The target is the flagellar protein FliT from Nitrosomonadaceae.

Target sequence: MMMTSAENLAVFQSLSDLTGEMREAAQGSEWDRLAGLERRCAALVAQLESAEAVRLPQDMQRQKVELIHKILADDAAIREYTEPWIRQVQALLGTASRSRCVRQAYESGAWNF

Starting binder sequence: ESDEEKKAFILETVSDILIIILIWIAIDLYFGSDSKEDKKLLIKVLKYIKESMKDNNFPEEMKERFKDLIEGVYEYLDDDFKKQLEKILE

In silico complex, binder last:
């Protein structure tokens, strides 16, 4: 089933809002909030997976591109805020613990392509 | 289990979902638009994804999924875009 143009743009607007909230949560070290925001992002990604790509009118496509630029900026900020913590956790837990966490997330369905 | 293991899980899943979002942005740009500007943005997004995964801090499973996506997109690209994608993946 195809999304309408408005529905497709709304998904990207929601993703942009969520990545903005994730940036704020990462800056504030709000771990439980980040986990909840990740699950909401996963639900929106599932909508994109279930739908065909939609060609938008030019004005709506321009709006989507602006949202994409914001999502990219949010991603960069989130990674900057979390990078020192990731290094600390890796030093404490080691590579094997990270591999276990990845396998566990995959089995729970958080790993959706 | 420990507080640190919980934080590690959260950080890893957040990092993973952000890459997945970027991958779906790339898919959407390719199939949803023919404009030259959007193809340039697609190339930028793919380069950003590769650079984000460059340090081998990402799981091999994630790297394999990105590789599978690129191979699928590559099959449907025109020759000029294929050449640009190949340069990014060097």
């Amino acid at each position: 089933m195809m999304m309408t143009s408005a529905e497709n743009l709304a998904v990207f607007q929601s993703l942009s809002d969520l990545t903005g909230e994730m940036r704020e949560a990462a800056q504030g070290s709000e771990w439980d909030r980040l986990a909840g925001l990740e699950r909401r992002c996963a639900a929106l990604v599932a909508q994109l997976e279930s739908a065909e790509a939609v060609r938008l009118p030019q004005d709506m496509q321009r709006q989507k591109v602006e949202l994409i630029h914001k999502i990219l900026a949010d991603d960069a900020a989130i990674r900057e805020y979390t990078e020192p913590w990731i290094r600390q956790v890796q030093a404490l837990l080691g590579t094997a613990s990270r591999s276990r966490c990845v396998r566990q997330a995959y089995e729970s369905g958080a790993w959706n392509f | 289990e420990s507080d640190e293991e919980k934080k590690a899980f959260i950080l890893e899943t957040v990092s993973d979902i952000l890459i997945i979002i970027l991958i779906w942005i790339a898919i959407d740009l390719y199939f949803g638009s023919d404009s030259k500007e959007d193809k340039k943005l697609l190339i930028k997004v793919l380069k950003y994804i590769k650079e984000s995964m460059k340090d081998n801090n990402f799981p091999e499973e994630m790297k394999e999924r990105f590789k599978d996506l690129i191979e699928g997109v590559y099959e449907y690209l025109d020759d000029d875009f294929k050449k640009q994608l190949e340069k990014i993946l060097e």

Nothing here comes from a binding experiment: every structure and every outcome is a computed prediction.

The first mutant carries E4Q, S15V and Y48F, and is predicted to be level with the starting design, which remains the reference. Two hydroxyls disappear: V15 gives up serine's hydrogen bonds to target R79, and F48 loses those to target D75 and A76, though its ring still rests on target L72 and D75. Position 4 stays peripheral. These hydrogen bonds appear dispensable here.

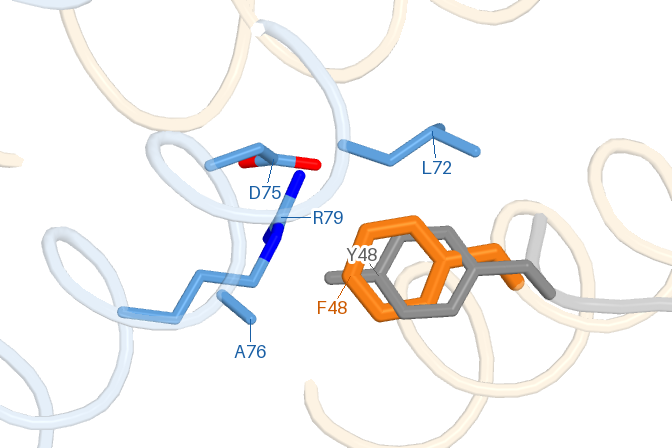
Y48F beside target L72, D75, A76 and R79, with the old side chain in gray, the new one in orange and target residues in blue. Only one of the repeated predictions is pictured each time, with dashes for its possible hydrogen bonds; a bond that most other predictions lack is treated as absent in the text.

Combining E12P, L29A and D38E brings a large predicted loss, with no reliable placement of the binder. In the reference, E12 pairs with target R98, L29 lies against target I68, and D38 hydrogen-bonds to target Q61. A proline inside the binder's first helix could well disrupt it, but the other substitutions may contribute.

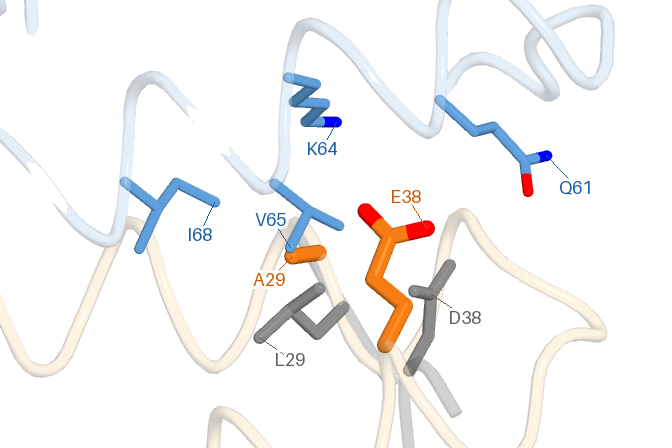
D38E and L29A with target Q61, K64, V65 and I68.

E1Q, K6G, L18E and G32Y are computed to be strongly unfavorable, again leaving the bound structure uncertain. Positions 1 and 32 have little contact to lose, whereas glycine cannot keep K6's salt bridge to target D32. L18 normally sits against target D75 and I78, so a glutamate there would probably bury one negative charge beside another.

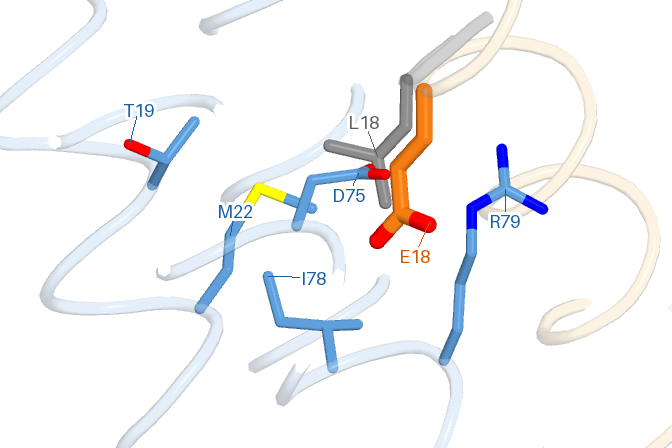
L18E with target T19, M22, D75, I78 and R79.

With S15T, D34E and R65E, the prediction hardly moves. T15 only grazes target R79, without serine's hydrogen bonds, and position 65 has no lasting contact before or after. In the loop after the binder's first helix, E34 preserves the salt bridge to target R55, suggesting that either acidic side chain will serve.

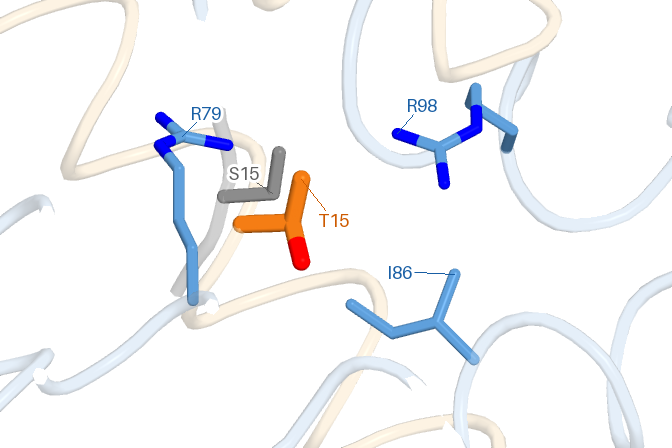
S15T with target R79, I86 and R98.

A8N, E12V, I21V and M62A together give neither a predicted gain nor a loss. V12 trades the salt bridge to target R98 for nonpolar contact with target V102, while N8 reaches that arginine. The shorter V21 keeps target L15 but lets go of C41, and position 62 stays out of the interface. Small gains and losses may be cancelling.

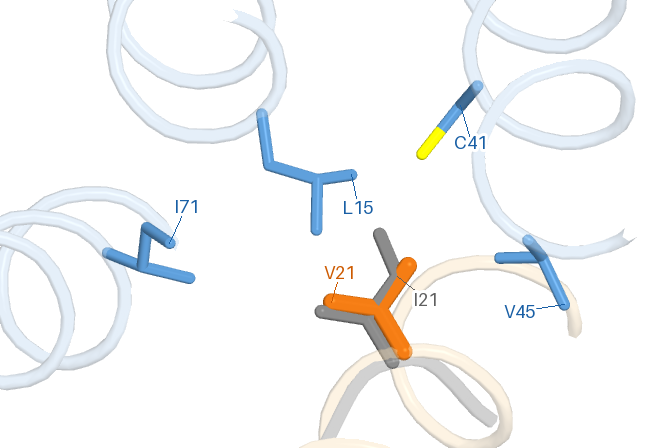
I21V with target L15, C41, V45 and I71.

The mutant with E12N, I17T and D38K shows a large predicted loss. N12 disengages, and K38 swaps the hydrogen bond to target Q61 for contact with V65. T17 hydrogen-bonds to target E38 but no longer covers A42, perhaps a poor exchange for isoleucine's nonpolar bulk. The bridge from binder D34 to target R55 also breaks, so there are several possible causes.

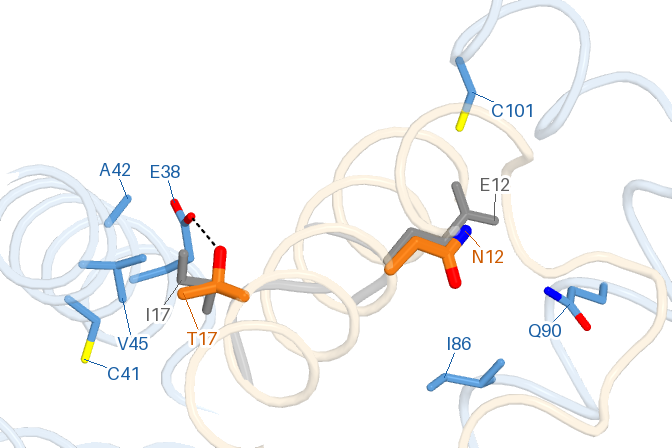
I17T and E12N with target E38, C41, A42, I86 and Q90.

For I25W, K44H and R65L, the computed effect is highly unfavorable, and no dependable complex emerges. K44 and R65 have little or no target contact in the reference, but I25 fits against target I68 and I71. Crowding by the much larger tryptophan is a plausible cause, though it is not tested alone.

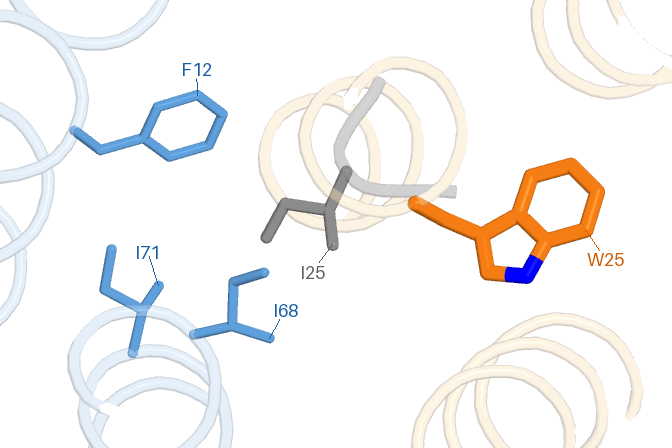
I25W with target F12, I68 and I71.

F31Q, S52R and N57D produce a predicted gain, and this mutant becomes the reference. Q31 settles against target A53, which phenylalanine only brushed, while D57 makes no lasting contact. R52 reaches far enough to form a salt bridge with target D75, but also lies against the like-charged R79, which loses contacts with binder S15 and I19. These mixed changes do not single out the helpful substitution.

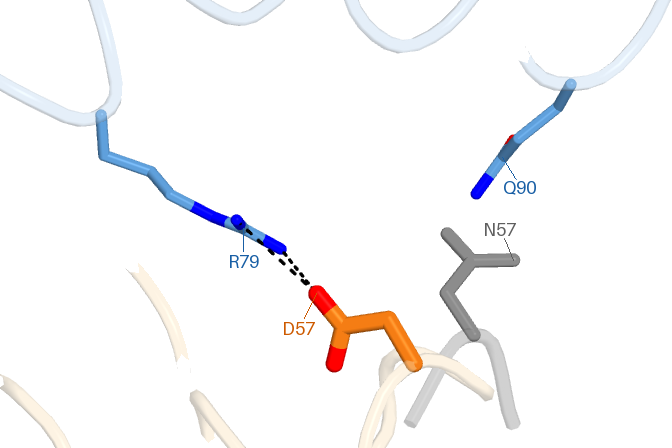
N57D with target R79 and Q90.

Adding E1H, F9W and Y48L is computed to be neutral. W9 loses phenylalanine's packing against target V102, R103 and Y106, and position 1 remains marginal. L48 keeps target L72 but drops D75, hydrogen bond included. New contacts from binder L41 and V45 to target H69 and L72 may compensate.

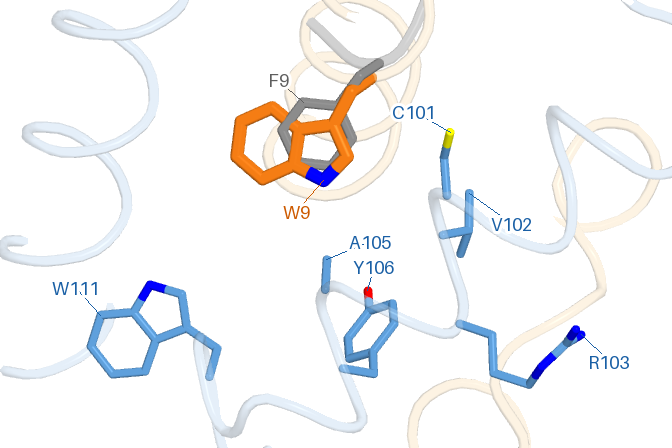
F9W with target V102, R103, Y106 and W111.

E5D, K7E and F9A leave the prediction essentially unchanged. D5 loses the salt bridge to target R98, and A9 withdraws from the target, so the ring at position 9 again looks optional. Despite its reversed charge, E7 still lies against target W31 and W85 and adds a hydrogen bond to W31. Covering these tryptophans may matter more than charge.

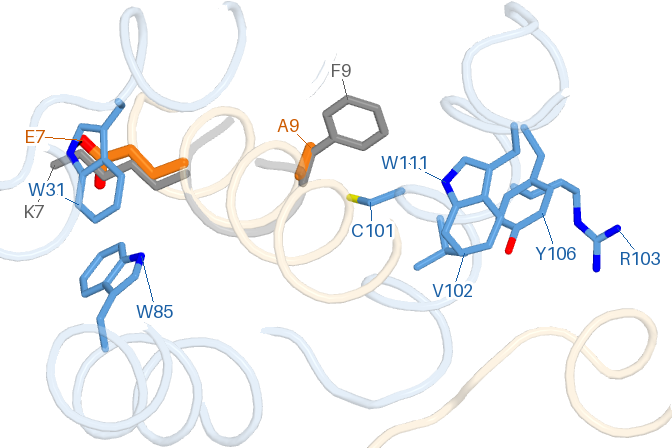
K7E and F9A with target W31, W85, V102, R103 and Y106.

Together, I21V, I25Q, D28Y and D34N cause a large predicted loss. The binder shifts: V21 moves from target L15 and C41 to V45, L48 and E49, and Q25 leaves target I68 and I71 for F12 and K64. Neutral Y28 and N34 lose the salt bridges to target K64 and R55, and binder K7 and I10 come off target W31. Since I21V was tolerated earlier, the missing charges and the glutamine are likelier causes.

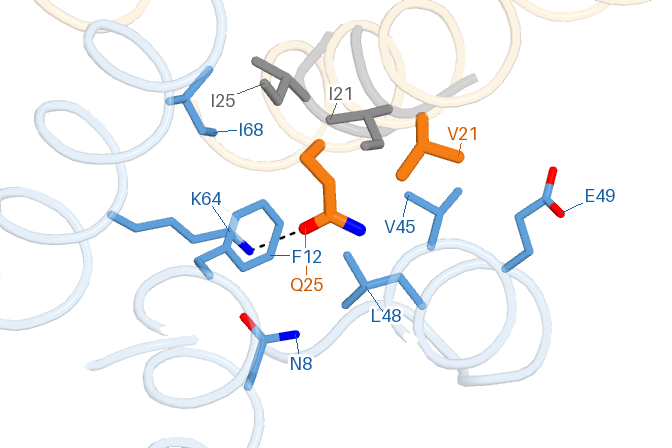
I21V and I25Q with target F12, V45, L48, E49, K64 and I68, the old binder overlaid on the new pose.

L11V, W24V, I25A and R52A are computed to be favorable, and all four pass into the new reference. Every side chain shrinks, yet V11 keeps target W31, T82 and W85 and adds I86. V24 retains target L48 and E49, and A25 retains target I68. A52 gives up the bridge to target D75, while binder S15 regains its hydrogen bonding to target R79. Less bulk may let the helix seat better, and removing R52 may relieve repulsion with that arginine, but neither effect is isolated.

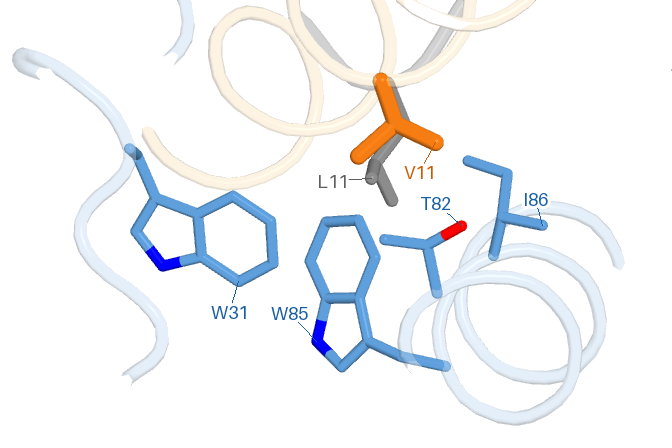
L11V with target W31, T82, W85 and I86.

Introducing K7N, I20K and I49V makes no appreciable predicted difference. N7 lies against target W31 and W85 as lysine and glutamate did, further evidence of a permissive position. K20 loses only a glancing contact with target V45, and binder position 49 stays clear of the target.

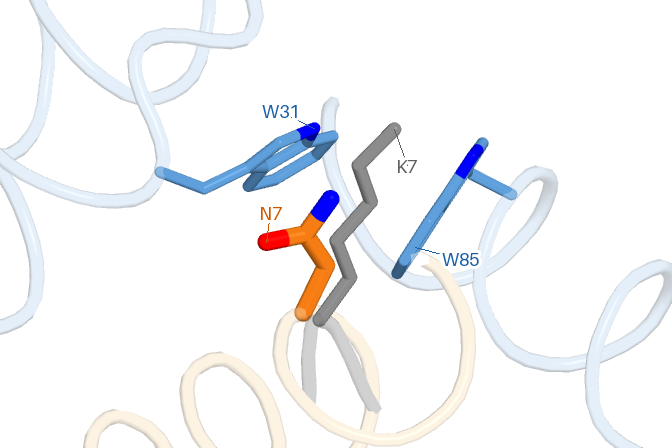
K7N with target W31 and W85.

E12A, S15D, I19F and D38A come with a large predicted loss. A12 touches target V102 but cannot keep the hydrogen bonds that E12 now makes to target Q90 and S99, and A38 loses the one to target Q61. D15 forms a salt bridge with target R79, and F19 stays against that arginine. An attractive new charge pair evidently does not ensure a better mutant.

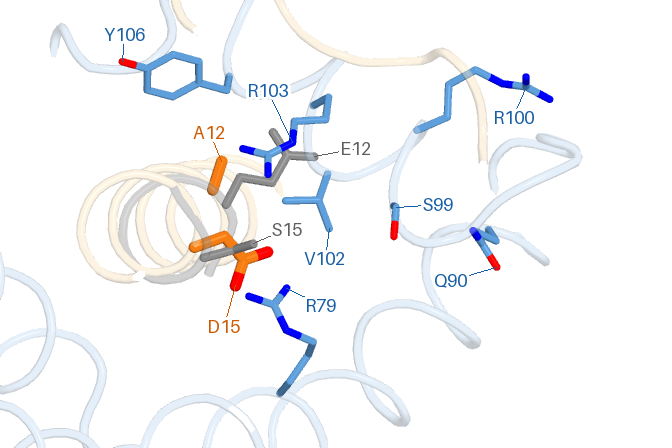
E12A and S15D with target R79, Q90, S99 and V102.

The combination of E1M, F9M, E12H and L18Y is computed to be unfavorable. Y18 keeps target D75 and I78 and extends to T19, M22 and I71, although more contact could mean crowding. Meanwhile H12 loses the hydrogen bonds to target Q90 and S99, M9 loses target R103 and Y106, and M1 leaves target W111. Any of these could contribute.

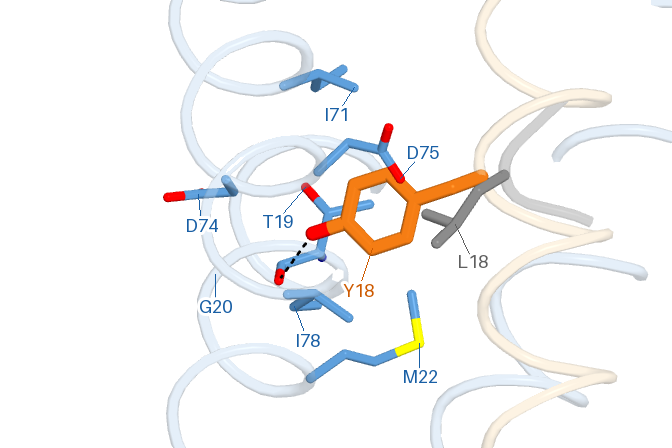
L18Y with target T19, M22, I71, D75 and I78.

I17L, A25T, K44Y and R65K are predicted to roughly match the reference. L17 preserves packing against target E38, C41 and A42 and adds M22, as suits a similar hydrophobic residue. The modestly sized T25 fits against target F12 and I68, and Y44 stays on target L72. K65 loses the salt bridge that R65 makes to target E49 in this reference.

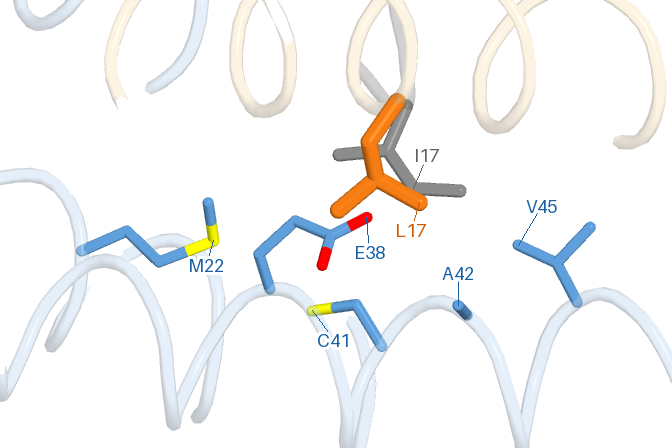
I17L with target M22, E38, C41, A42 and V45.

For I10R, S33E and N56K, the result is a predicted loss. R10 finds a salt bridge with target D32 but abandons W31 and L34, and binder K7 also loses that tryptophan. E33 gains contact with target Q61, while K56 has no steady partner. The new charge pair probably fails to repay the lost hydrophobic packing.

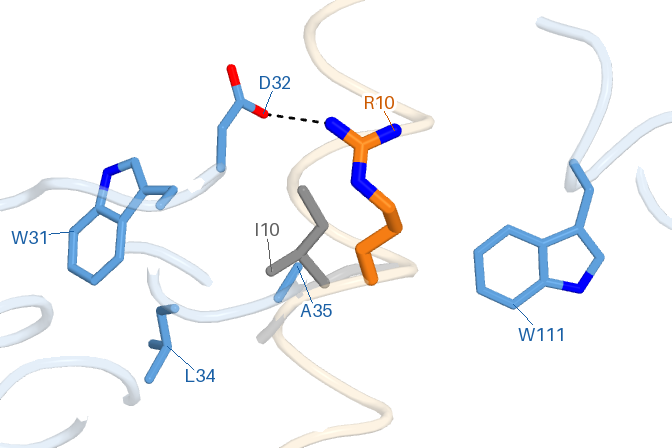
I10R with target W31, D32, L34, A35 and W111.

I20L, I21L and D34L are computed to be very unfavorable, with no trustworthy binding arrangement. In the reference, I20 skims target V45 and I21 rests on target L15 and C41. Leucine at position 34 cannot form the salt bridge to target R55, a likely cost, though altered branching at position 21 could also matter.

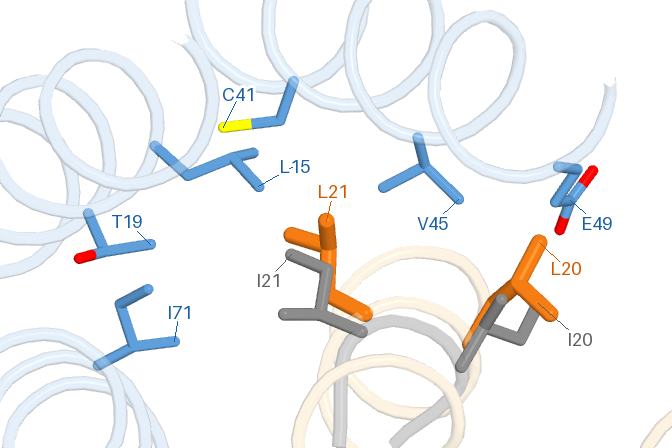
I21L and I20L with target L15, C41, V45 and I71.

The best design overall is therefore the reference established by L11V, W24V, I25A and R52A. It differs from the start by L11V, W24V, I25A, F31Q, S52A and N57D, and shows a predicted gain over it, with a confidently modelled interface.

Final binder sequence: ESDEEKKAFIVETVSDILIIILIVAAIDLYQGSDSKEDKKLLIKVLKYIKEAMKDNDFPEEMKERFKDLIEGVYEYLDDDFKKQLEKILE

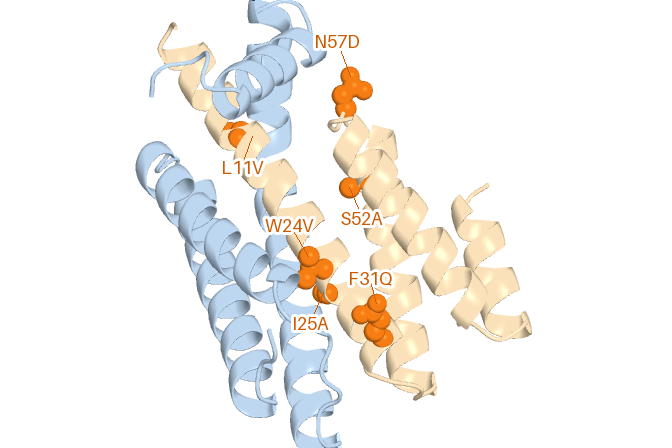
The final complex, with the target in pale blue, the binder in pale orange and side chains that differ from the start as orange spheres.

Against FliT, the predictions favor a first helix with a hydrophobic face of small to medium side chains, though every preference is inferred from grouped substitutions. Binder I10 and V11 cover target W31, V14 and I17 lie along target E38, L18 meets target I78, and I21 meets target L15. Small residues suffice at binder positions 24 and 25. The second helix adds packing around target L72, where binder position 48 accepts tyrosine, phenylalanine or leucine.

Around this face, the predictions favor acidic binder residues: D28 for target K64, aspartate or glutamate at 34 for target R55, and D38 for target Q61. Every mutant that departs from this pattern shows a large predicted loss. Binder positions 7 and 9 are more forgiving, and the hydrogen bonds of S15 appear optional. The binder changes to avoid are proline in the first helix, charged or polar replacements at 10, 17 and 18, and a large side chain at 25.